# Designing a minibinder for a YgjP-like metallopeptidase domain

The target is a YgjP-like metallopeptidase domain-containing protein from Actinomycetes.

Target sequence: MAARNNNSDNNSDSTSAGNSGGRRPGGAPGAVPAVTPLTTADGAPVVVRRSARRRRTVAAFWEDGTAVVAIPASFSRAQEREWVHRMLEKLRLQGARGPRGSGRRRPRSDADLAAHAAVLSAKYLGGRAVPSSVRWVTNQNSRWGSATPSEGTIRLSTKLQPMPQWVIDYVLLHELAHLLVAGHDAAFWRLLAAYPETERAKAFLEGVSFATSRGLGPGGGYDEAPDGTEIPAGAN

Starting binder, 82 residues: MSEELKSIIEELSSLDLDEYLEKGIVEEFRFKFLKKPYIFLILIDSVIFTNSDGNEYEFDYEEFKEFLKLFIKSLIREEEEQ

Modelled complex:
């Protein structure tokens, strides 16, 4: 009898709803945070946009530091809450994944790098930094990255490729910010302040430069620690 | 061809992958056809397809464009065989 096997004990859990004893003394575990879908896990604002033209799709993207989730106008409030949560997680994972959808993957091609730059620009710079090209270069020994704002071009040293993704992200975001702000003044650092790994990445790159330079002999550590317009490449 | 299938094909055929790449859009398109669920998750420079058995396949955009042609043909053939 297929019907009995299908139904026999599936409904046994309904008793949890009928607890007539009322209160549980164990306190409220805060099973669901009261956080509405108005902020991301990182505290960025969230806006839900409903569209009558959407039937089968939900989209998420960054717009001026705000996470936008676009849903069908026909969604119930329950569907909205579920889908907003789901899509914000996917947007977060895209920012961490790099090409091919793995957090361990690093952009290896110019296309991968350009795609990743678009994600970083959307997430941290409101999509305002739109380079005309982003490329890996091998002939950039004096710096980790460079930008030519008048042409909208960005170049990153291939020496970054074995480094952690959060270091590569920092360098790329640094160069993207130069398309918007020319110097390293307060406006520039305000743009980078949104990236939580900025200080960690700077320290990592300084450590790499130190290890490769071997030039920290007597004389101290003022071997051009510039307030500088570019991130120093390794000594070689 | 049913109106349901026509609508699905129109939505799949209207994807502008260059726009997704340029704007960093994450988009999920999901539907059922002949009671079988399908999911396309469009990410920057890749698409993850989930078939009716729940198996996931990851494509770059060029692979996806070719896959999509075959997938649409398979839906049409499956409906004609009903």
């Amino acid at each position: 009898m297929a019907a009995r096997n299908n139904n026999s004990d599936n409904n046994s859990d309904s008793t949890s709803a009928g607890n007539s004893g009322g209160r549980r003394p164990g306190g409220a575990p805060g099973a669901v945070p009261a956080v509405t879908p108005l902020t991301t896990a990182d505290g960025a604002p969230v806006v839900v946009r409903r569209s009558a033209r959407r039937r089968r799709t939900v989209a998420a993207f960054w717009e001026d530091g705000t996470a936008v989730v676009a849903i069908p106008a026909s969604f119930s409030r329950a569907q909205e809450r579920e889908w907003v949560h789901r899509m914000l997680e996917k947007l977060r994972l895209q920012g961490a994944r790099g090409p091919r959808g793995s957090g361990r993957r690093r952009p290896r091609s110019d296309a991968d790098l350009a795609a990743h730059a678009a994600v970083l620009s959307a997430k941290y710079l409101g999509g305002r930094a739109v380079p005309s090209s982003v490329r890996w270069v091998t002939n950039q020994n004096s710096r980790w990255g460079s930008a030519t704002p008048s042409e909208g071009t960005i170049r990153l040293s291939t020496k970054l490729q074995p480094m952690p993704q959060w270091v590569i992200d920092y360098v790329l975001l640094h160069e993207l910010a130069h398309l918007l702000v020319a110097g390293h003044d307060a406006a520039f650092w305000r743009l980078l302040a949104a990236y939580p790994e900025t200080e960690r990445a700077k320290a990592f790159l300084e450590g790499v430069s130190f290890a490769t330079s071997r030039g920290l002999g007597p004389g101290g550590g003022y071997d051009e620690a510039p307030d500088g317009t570019e991130i120093p490449a390794g000594a070689n | 061809m049913s109106e349901e299938l026509k609508s699905i094909i129109e939505e799949l055929s209207s994807l502008d992958l260059d726009e997704y790449l340029e704007k960093g859009i994450v988009e999920e398109f999901r539907f059922k056809f002949l009671k079988k669920p399908y999911i396309f998750l469009i990410l920057i420079d890749s698409v993850i397809f989930t078939n009716s058995d729940g198996n996931e396949y990851e494509f770059d955009y060029e692979e996806f464009k070719e896959f999509l042609k075959l997938f649409i043909k398979s839906l049409i053939r499956e409906e004609e065989e009903q």

The target's site comprises a loop (Arg54 to Arg56), a strand (Thr57 to Phe61) and a helix face running from Trp83 to Gln94. The binder's first strand pairs with the target's backbone through binder residues Val26, Glu28 and Arg30.

All structures here, and the effects of all mutations, come from computer prediction rather than measurement. Each design modifies the best design so far and is compared with it. Mutated residues always belong to the binder.

## Glu28→Pro

Q: What does Glu28→Pro do in the binder's first strand?

A: It is predicted to be severely damaging. Glu28 makes a backbone hydrogen bond with target Val58, rests against Trp83 and Met87, and forms a salt bridge with Lys90. With proline, no reliable binding arrangement emerges. Proline lacks a backbone NH, which probably disrupts strand pairing. The starting design stays.

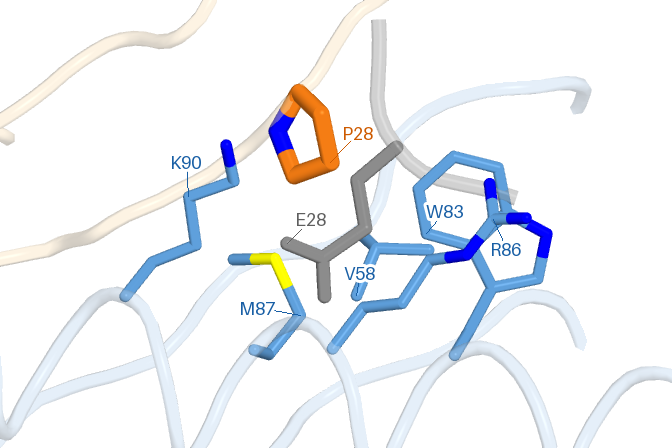
Glu28→Pro near target Val58, Trp83, Met87 and Lys90, with the old side chain gray, the new one orange and target residues blue. These views use one predicted model apiece and draw its polar contacts as dashes; the discussion ignores those that don't recur across predictions.

## Phe29→Met

Q: How does Phe29→Met fare, one step along the strand?

A: Predicted affinity rises, and the mutation is kept. Both side chains lie against target Arg56 and Thr57, though the binder shifts and its Glu27 loses a hydrogen bond to Thr57. Flexible methionine may fit this surface more easily than a rigid ring.

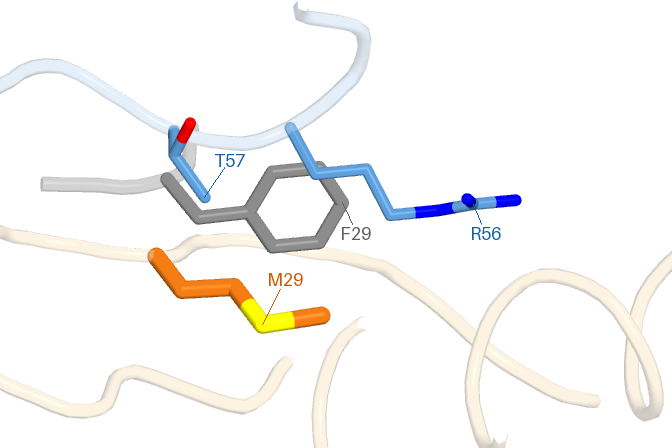
Phe29→Met beside target Arg56 and Thr57.

## Ile44→Pro, Tyr57→Phe and Ser74→Gln

Q: What follows from combining Ile44→Pro, Tyr57→Phe and Ser74→Gln?

A: The combination is predicted to be advantageous, and all three carry forward. In a binder loop, Pro44 still touches target Gln94 but lacks isoleucine's backbone hydrogen bond to it. Phe57, in the fourth strand, gains nonpolar contact with target Ala114 and Ala115, while helical position 74 remains off the interface. As the binder moves, its Ile8 leaves target Arg56 and its Gly24 loses a hydrogen bond to Gln94. No single mutation can be credited.

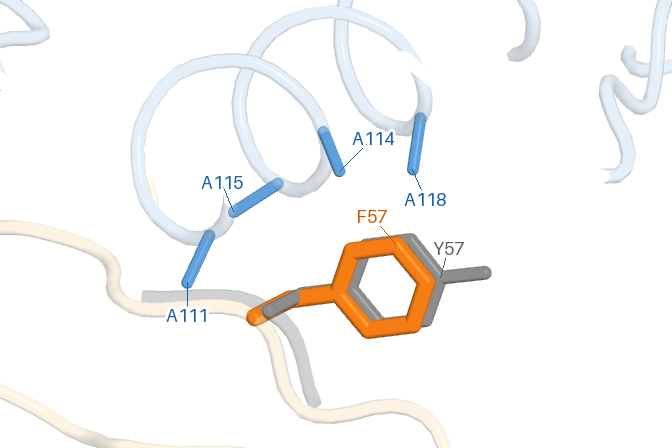
Tyr57→Phe near target Ala111, Ala114, Ala115 and Ala118, with the old binder overlaid on the new pose.

## Phe59→Lys and Glu78→Ala

Q: What happens with Phe59→Lys and Glu78→Ala together?

A: This design is expected to be a stronger binder and becomes the best design so far. Phe59, in the fourth strand, touches target Ala115, whereas Lys59 has no lasting partner. Helical position 78 has none before or after. The binder repositions, but the contacts do not explain the gain.

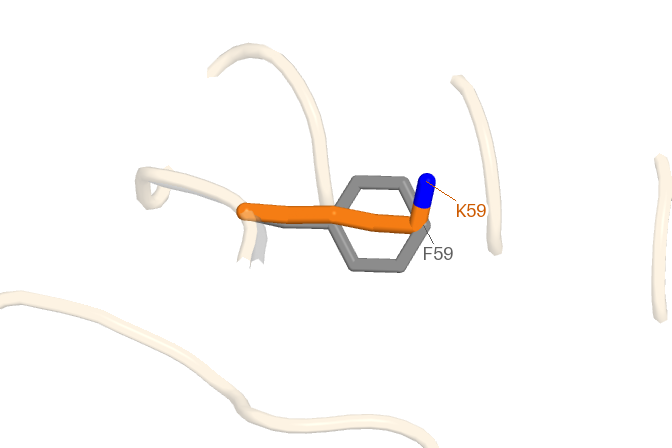
Phe59→Lys, with the old binder overlaid on the new pose and no target residue close enough to draw.

## Lys23→Leu, Glu27→Asp and Leu41→Val

Q: How does the design respond to Lys23→Leu, Glu27→Asp and Leu41→Val?

A: Predicted affinity falls sharply, so the set is dropped. Asp27 keeps glutamate's contact with target Ala59 but loses Thr57 and the Arg54 salt bridge, plausibly because it is shorter. Leu23 gives up a faint contact with target Phe61, and Val41 still meets Lys90. Binder Ile8 and Glu11 gain contacts around target Arg56. The lost bridge is a likely contributor, though it is not isolated here.

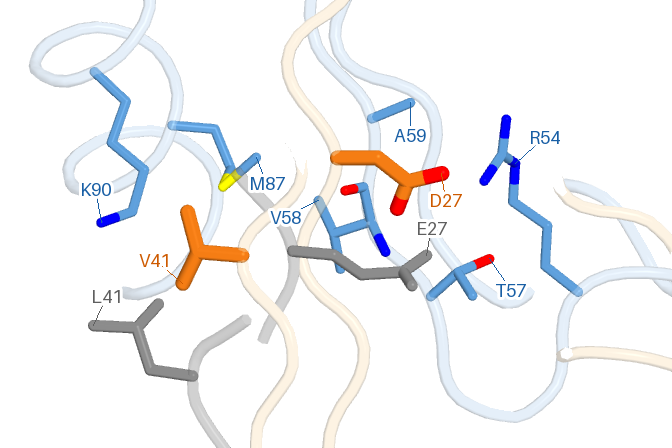
Glu27→Asp and Leu41→Val among target Arg54, Thr57, Ala59 and Lys90.

## Ser13→Leu

Q: What is the effect of Ser13→Leu in the first helix?

A: It is predicted to be deleterious and is not kept. Neither residue steadily contacts the target. The binder shifts, bringing its Ile8 against target Arg56 and letting its Glu11 hydrogen-bond to that residue's backbone. These gains leave the decline unexplained.

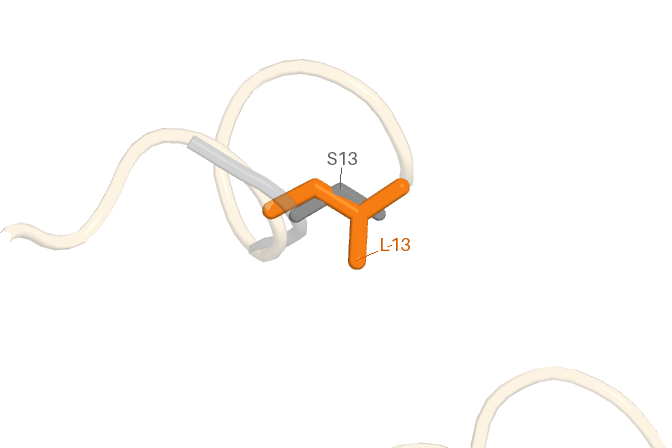
Ser13→Leu, with the old binder overlaid on the new pose and no target residue within drawing range.

## Glu28→Ile

Q: What does Glu28→Ile do to the paired strand?

A: The mutation is predicted to be tolerated, with no clear gain, so Glu28 stays. Isoleucine retains the backbone bond to target Val58 and the contacts with Trp83 and Met87. It trades the Lys90 salt bridge for nonpolar contact with Val58. Taken with the proline result, this suggests that backbone pairing matters more here than charge.

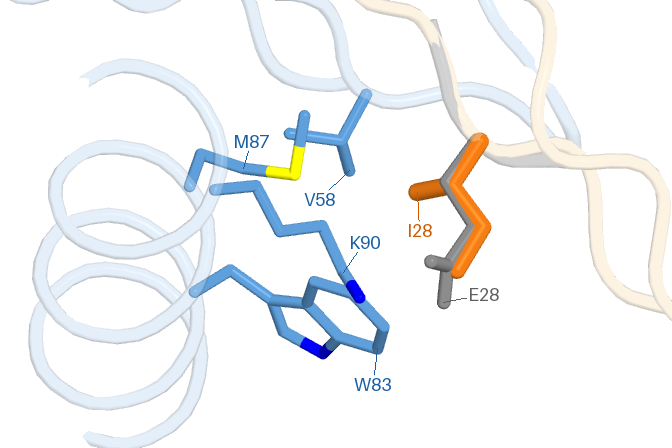
Glu28→Ile near target Val58, Trp83, Met87 and Lys90, with the old binder overlaid on the new pose.

## Met29→Phe, Asp53→Asn and Asn55→Asp

Q: Where do Met29→Phe, Asp53→Asn and Asn55→Asp lead?

A: The result is expected to be a weaker binder and is set aside. Phe29 touches target Arg56 and Thr57, as methionine does, and positions 53 and 55 make no stable contact either way. Binder Phe31 loses Arg56, although Glu27 regains its hydrogen bond to target Thr57 and Glu58 bridges to target Arg97. This agrees with the earlier preference for methionine, but the other mutations may contribute.

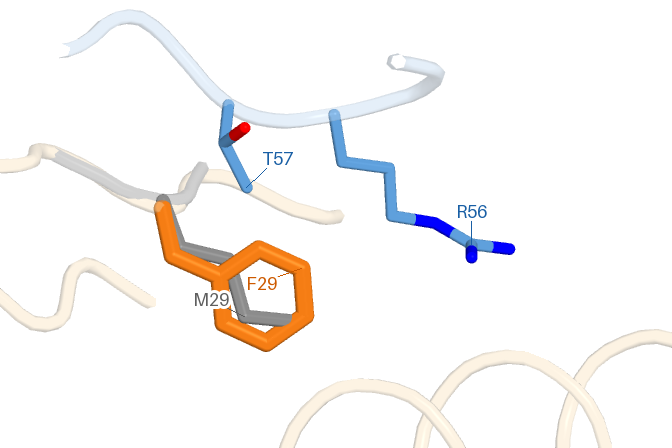
Met29→Phe beside target Arg56 and Thr57, with the old binder overlaid on the new pose.

## Leu70→Glu

Q: What comes of Leu70→Glu in the third helix?

A: It is predicted to be neutral and is not adopted. The binder moves, but neither side chain engages the target, so the added charge has no evident partner there.

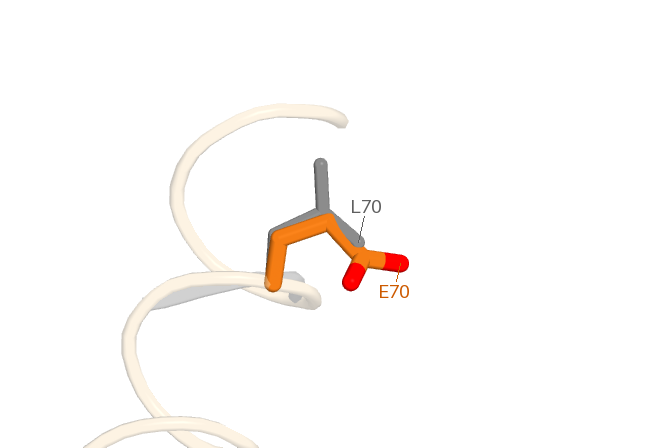
Leu70→Glu, with the old binder overlaid on the new pose and no target residue near enough to show.

## Glu11→His, Val26→His and Phe57→Tyr

Q: How do Glu11→His, Val26→His and Phe57→Tyr fare together?

A: They are predicted to be highly damaging and are discarded. His11 touches target Thr57 instead of forming glutamate's salt bridge with Arg56. His26 keeps the backbone bond to target Ala60 and contact with Leu91 and Gln94, adding Lys90 and a hydrogen bond to Gln94. Binder position 57 now has no steady contact with either side chain. Binder Glu27 gains a hydrogen bond to target Thr57, while Glu28 loses Met87. The missing bridge or crowding by His26 could be responsible.

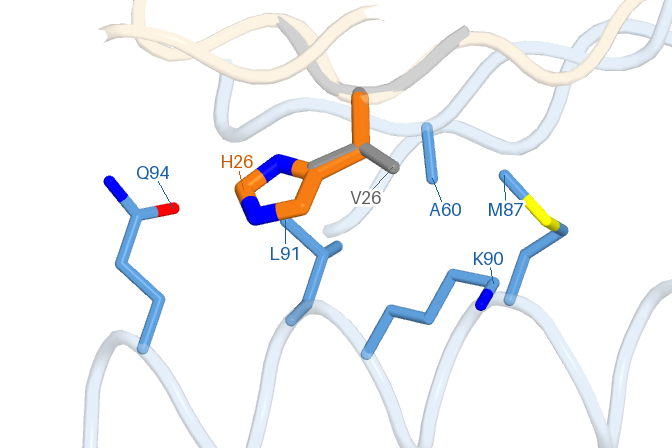
Val26→His near target Ala60, Lys90, Leu91 and Gln94, with the old binder overlaid on the new pose.

## Leu21→Trp

Q: What does Leu21→Trp change in the second helix?

A: Predicted affinity holds about level, and Leu21 stays. The binder shifts, but the large ring, like leucine, finds no consistent contact with the target.

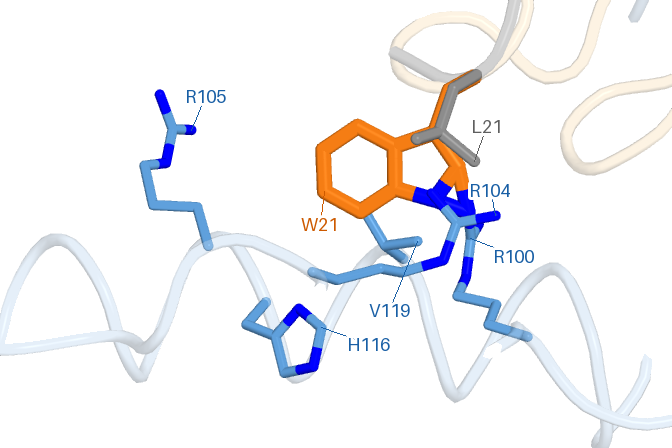
Leu21→Trp with target Arg100, Arg104, Arg105, His116 and Val119, the old binder overlaid on the new pose.

## Glu27→Phe

Q: What happens when Glu27→Phe puts a ring on the first strand?

A: The design is expected to be a much weaker binder, so Glu27 remains. Phenylalanine keeps contact with target Thr57 but loses Ala59 and the Arg54 salt bridge. The aspartate design loses that bridge too, suggesting a need for both negative charge and reach.

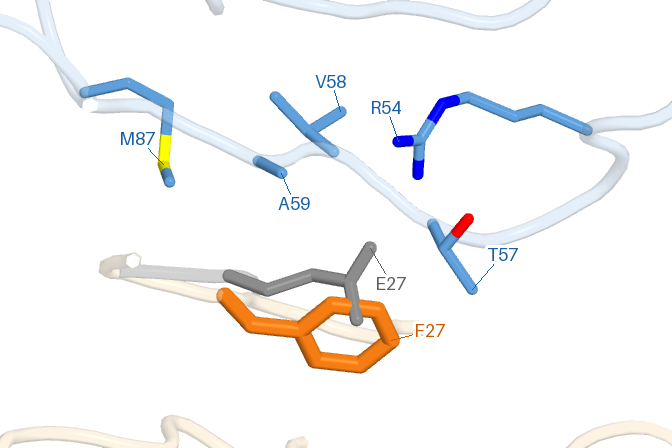
Glu27→Phe near target Arg54, Thr57 and Ala59, with the old binder overlaid on the new pose.

## Arg30→Leu

Q: How does Arg30→Leu affect the strand?

A: Predicted affinity falls steeply, and the mutation is dropped. Arg30 makes a backbone bond with target Arg56 and lies against Trp83, despite the like charge of nearby Arg86. With leucine, the binder docks differently and this position loses its contacts. Arginine's flat, charged tip may suit the tryptophan ring in a way leucine cannot.

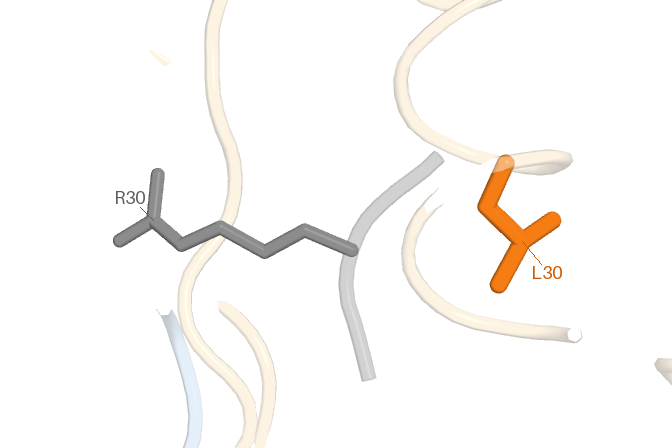
Arg30→Leu, with the old binder overlaid on the new pose and no target residue close enough to draw.

## Gly24→Glu and Leu70→Glu

Q: What results from pairing Gly24→Glu with Leu70→Glu?

A: The pair is predicted to be neutral and is not carried forward. In its loop, Gly24 only grazes target Ala60, Phe61 and Leu91, and Glu24 just brushes Ala60 and Phe61. Position 70 again makes no steady contact. Both seem peripheral to the interface.

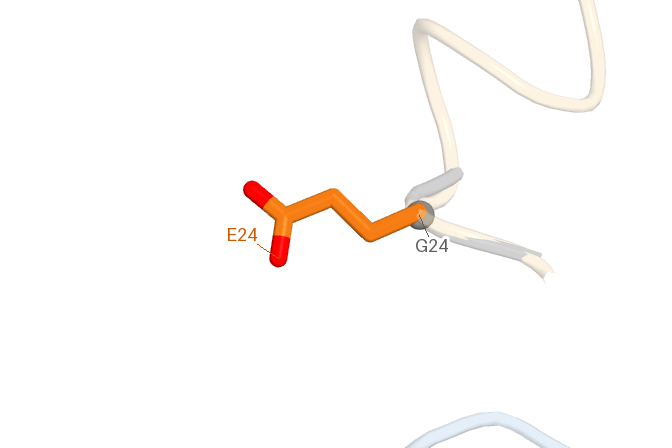
Gly24→Glu, with the old binder overlaid on the new pose and no target residue within drawing range.

## Glu22→Trp, Gly24→Ser and Arg30→Lys

Q: What do Glu22→Trp, Gly24→Ser and Arg30→Lys do together?

A: They are predicted to be strongly deleterious and are not kept. The binder can no longer be placed reliably, so its new contacts are unknown. Beforehand, Glu22 has no steady partner and Gly24 only skims the target, while Arg30 engages target Arg56 and Trp83. Lysine keeps the charge but lacks arginine's flat tip, making it a suspect, though the other mutations cannot be excluded.

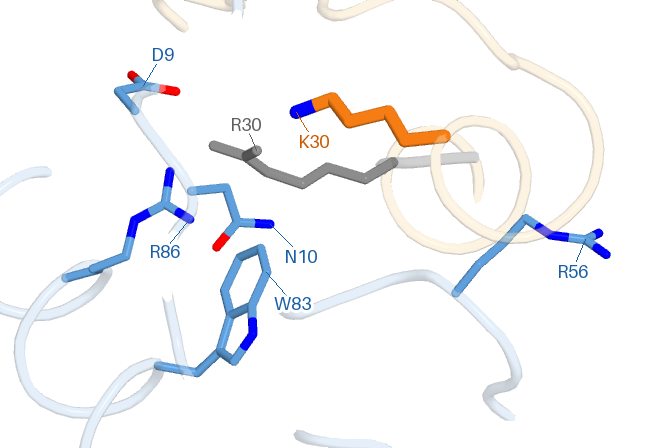
Arg30→Lys near target Arg56, Trp83 and Arg86, with the variant overlaid on the earlier design's pose.

## Leu21→Ala

Q: How does shrinking a side chain with Leu21→Ala turn out?

A: It is predicted to be tolerated without benefit, and leucine is retained. Neither residue holds a contact with the target. With tryptophan also neutral, size appears to matter little here.

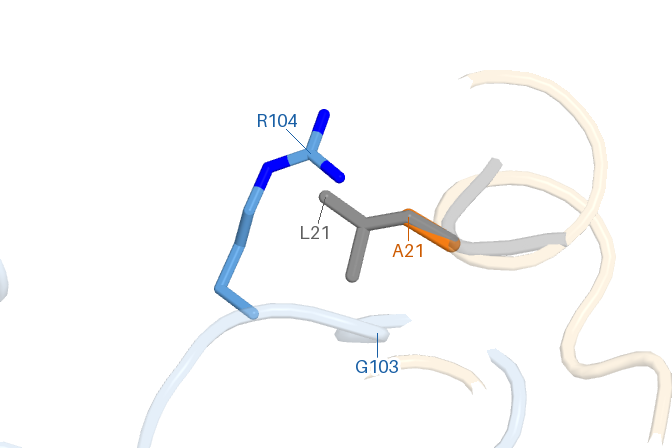
Leu21→Ala with target Gly103 and Arg104, the old binder overlaid on the new pose.

## Glu11→Gln, Phe31→Tyr and Leu43→Ile

Q: What is the effect of Glu11→Gln, Phe31→Tyr and Leu43→Ile?

A: Predicted affinity falls, so the best design so far stands. Uncharged Gln11 loses the salt bridge with target Arg56 and only grazes it and Thr57. Tyr31 preserves contact with Arg56, as Ile43 does with Gln94. Binder Met29 loses Arg56, while Glu27 gains a hydrogen bond to Thr57. A looser hold on Arg56 is a plausible cause, though no mutation is isolated.

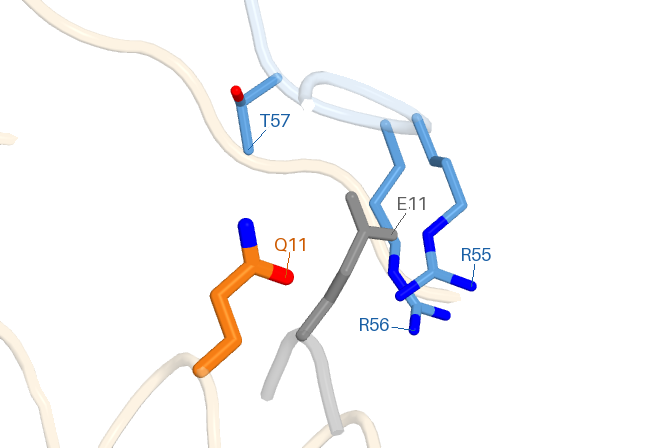
Glu11→Gln beside target Arg55, Arg56 and Thr57.

## The final design

The best design overall carries Phe29→Met, Ile44→Pro, Tyr57→Phe, Phe59→Lys, Ser74→Gln and Glu78→Ala. It is expected to be a much stronger binder than the start, and its interface is predicted with confidence.

Final sequence: MSEELKSIIEELSSLDLDEYLEKGIVEEMRFKFLKKPYIFLILPDSVIFTNSDGNEFEKDYEEFKEFLKLFIKQLIRAEEEQ

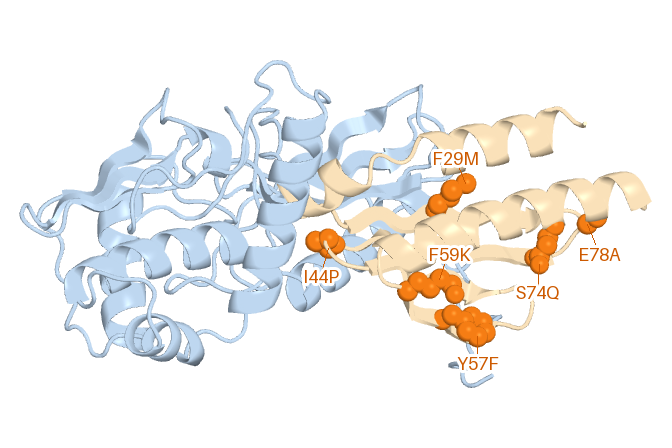
The final complex, with the target pale blue, the binder pale orange and side chains that differ from the start as orange spheres.

## What this target wants from a binder

The predictions favor a strand whose positions 26, 28 and 30 pair with the backbone of target Ala60, Val58 and Arg56. Binder position 27 needs a long acidic side chain to reach target Arg54, and position 30 does best with arginine against Trp83. Methionine is preferred to phenylalanine at 29, while 28 accepts glutamate or isoleucine against target Trp83 and Met87.

On evidence from combined mutations, the predictions also favor keeping binder Glu11 opposite target Arg56 and a compact Val26 against Leu91. Nonpolar binder residues at 41, 43 and 44 cover target Lys90 and Gln94, and positions 21 and 70 appear permissive.

The changes to avoid are proline at 28, replacing Glu27 or Arg30, leucine at 13, and probably removing the charge at 11.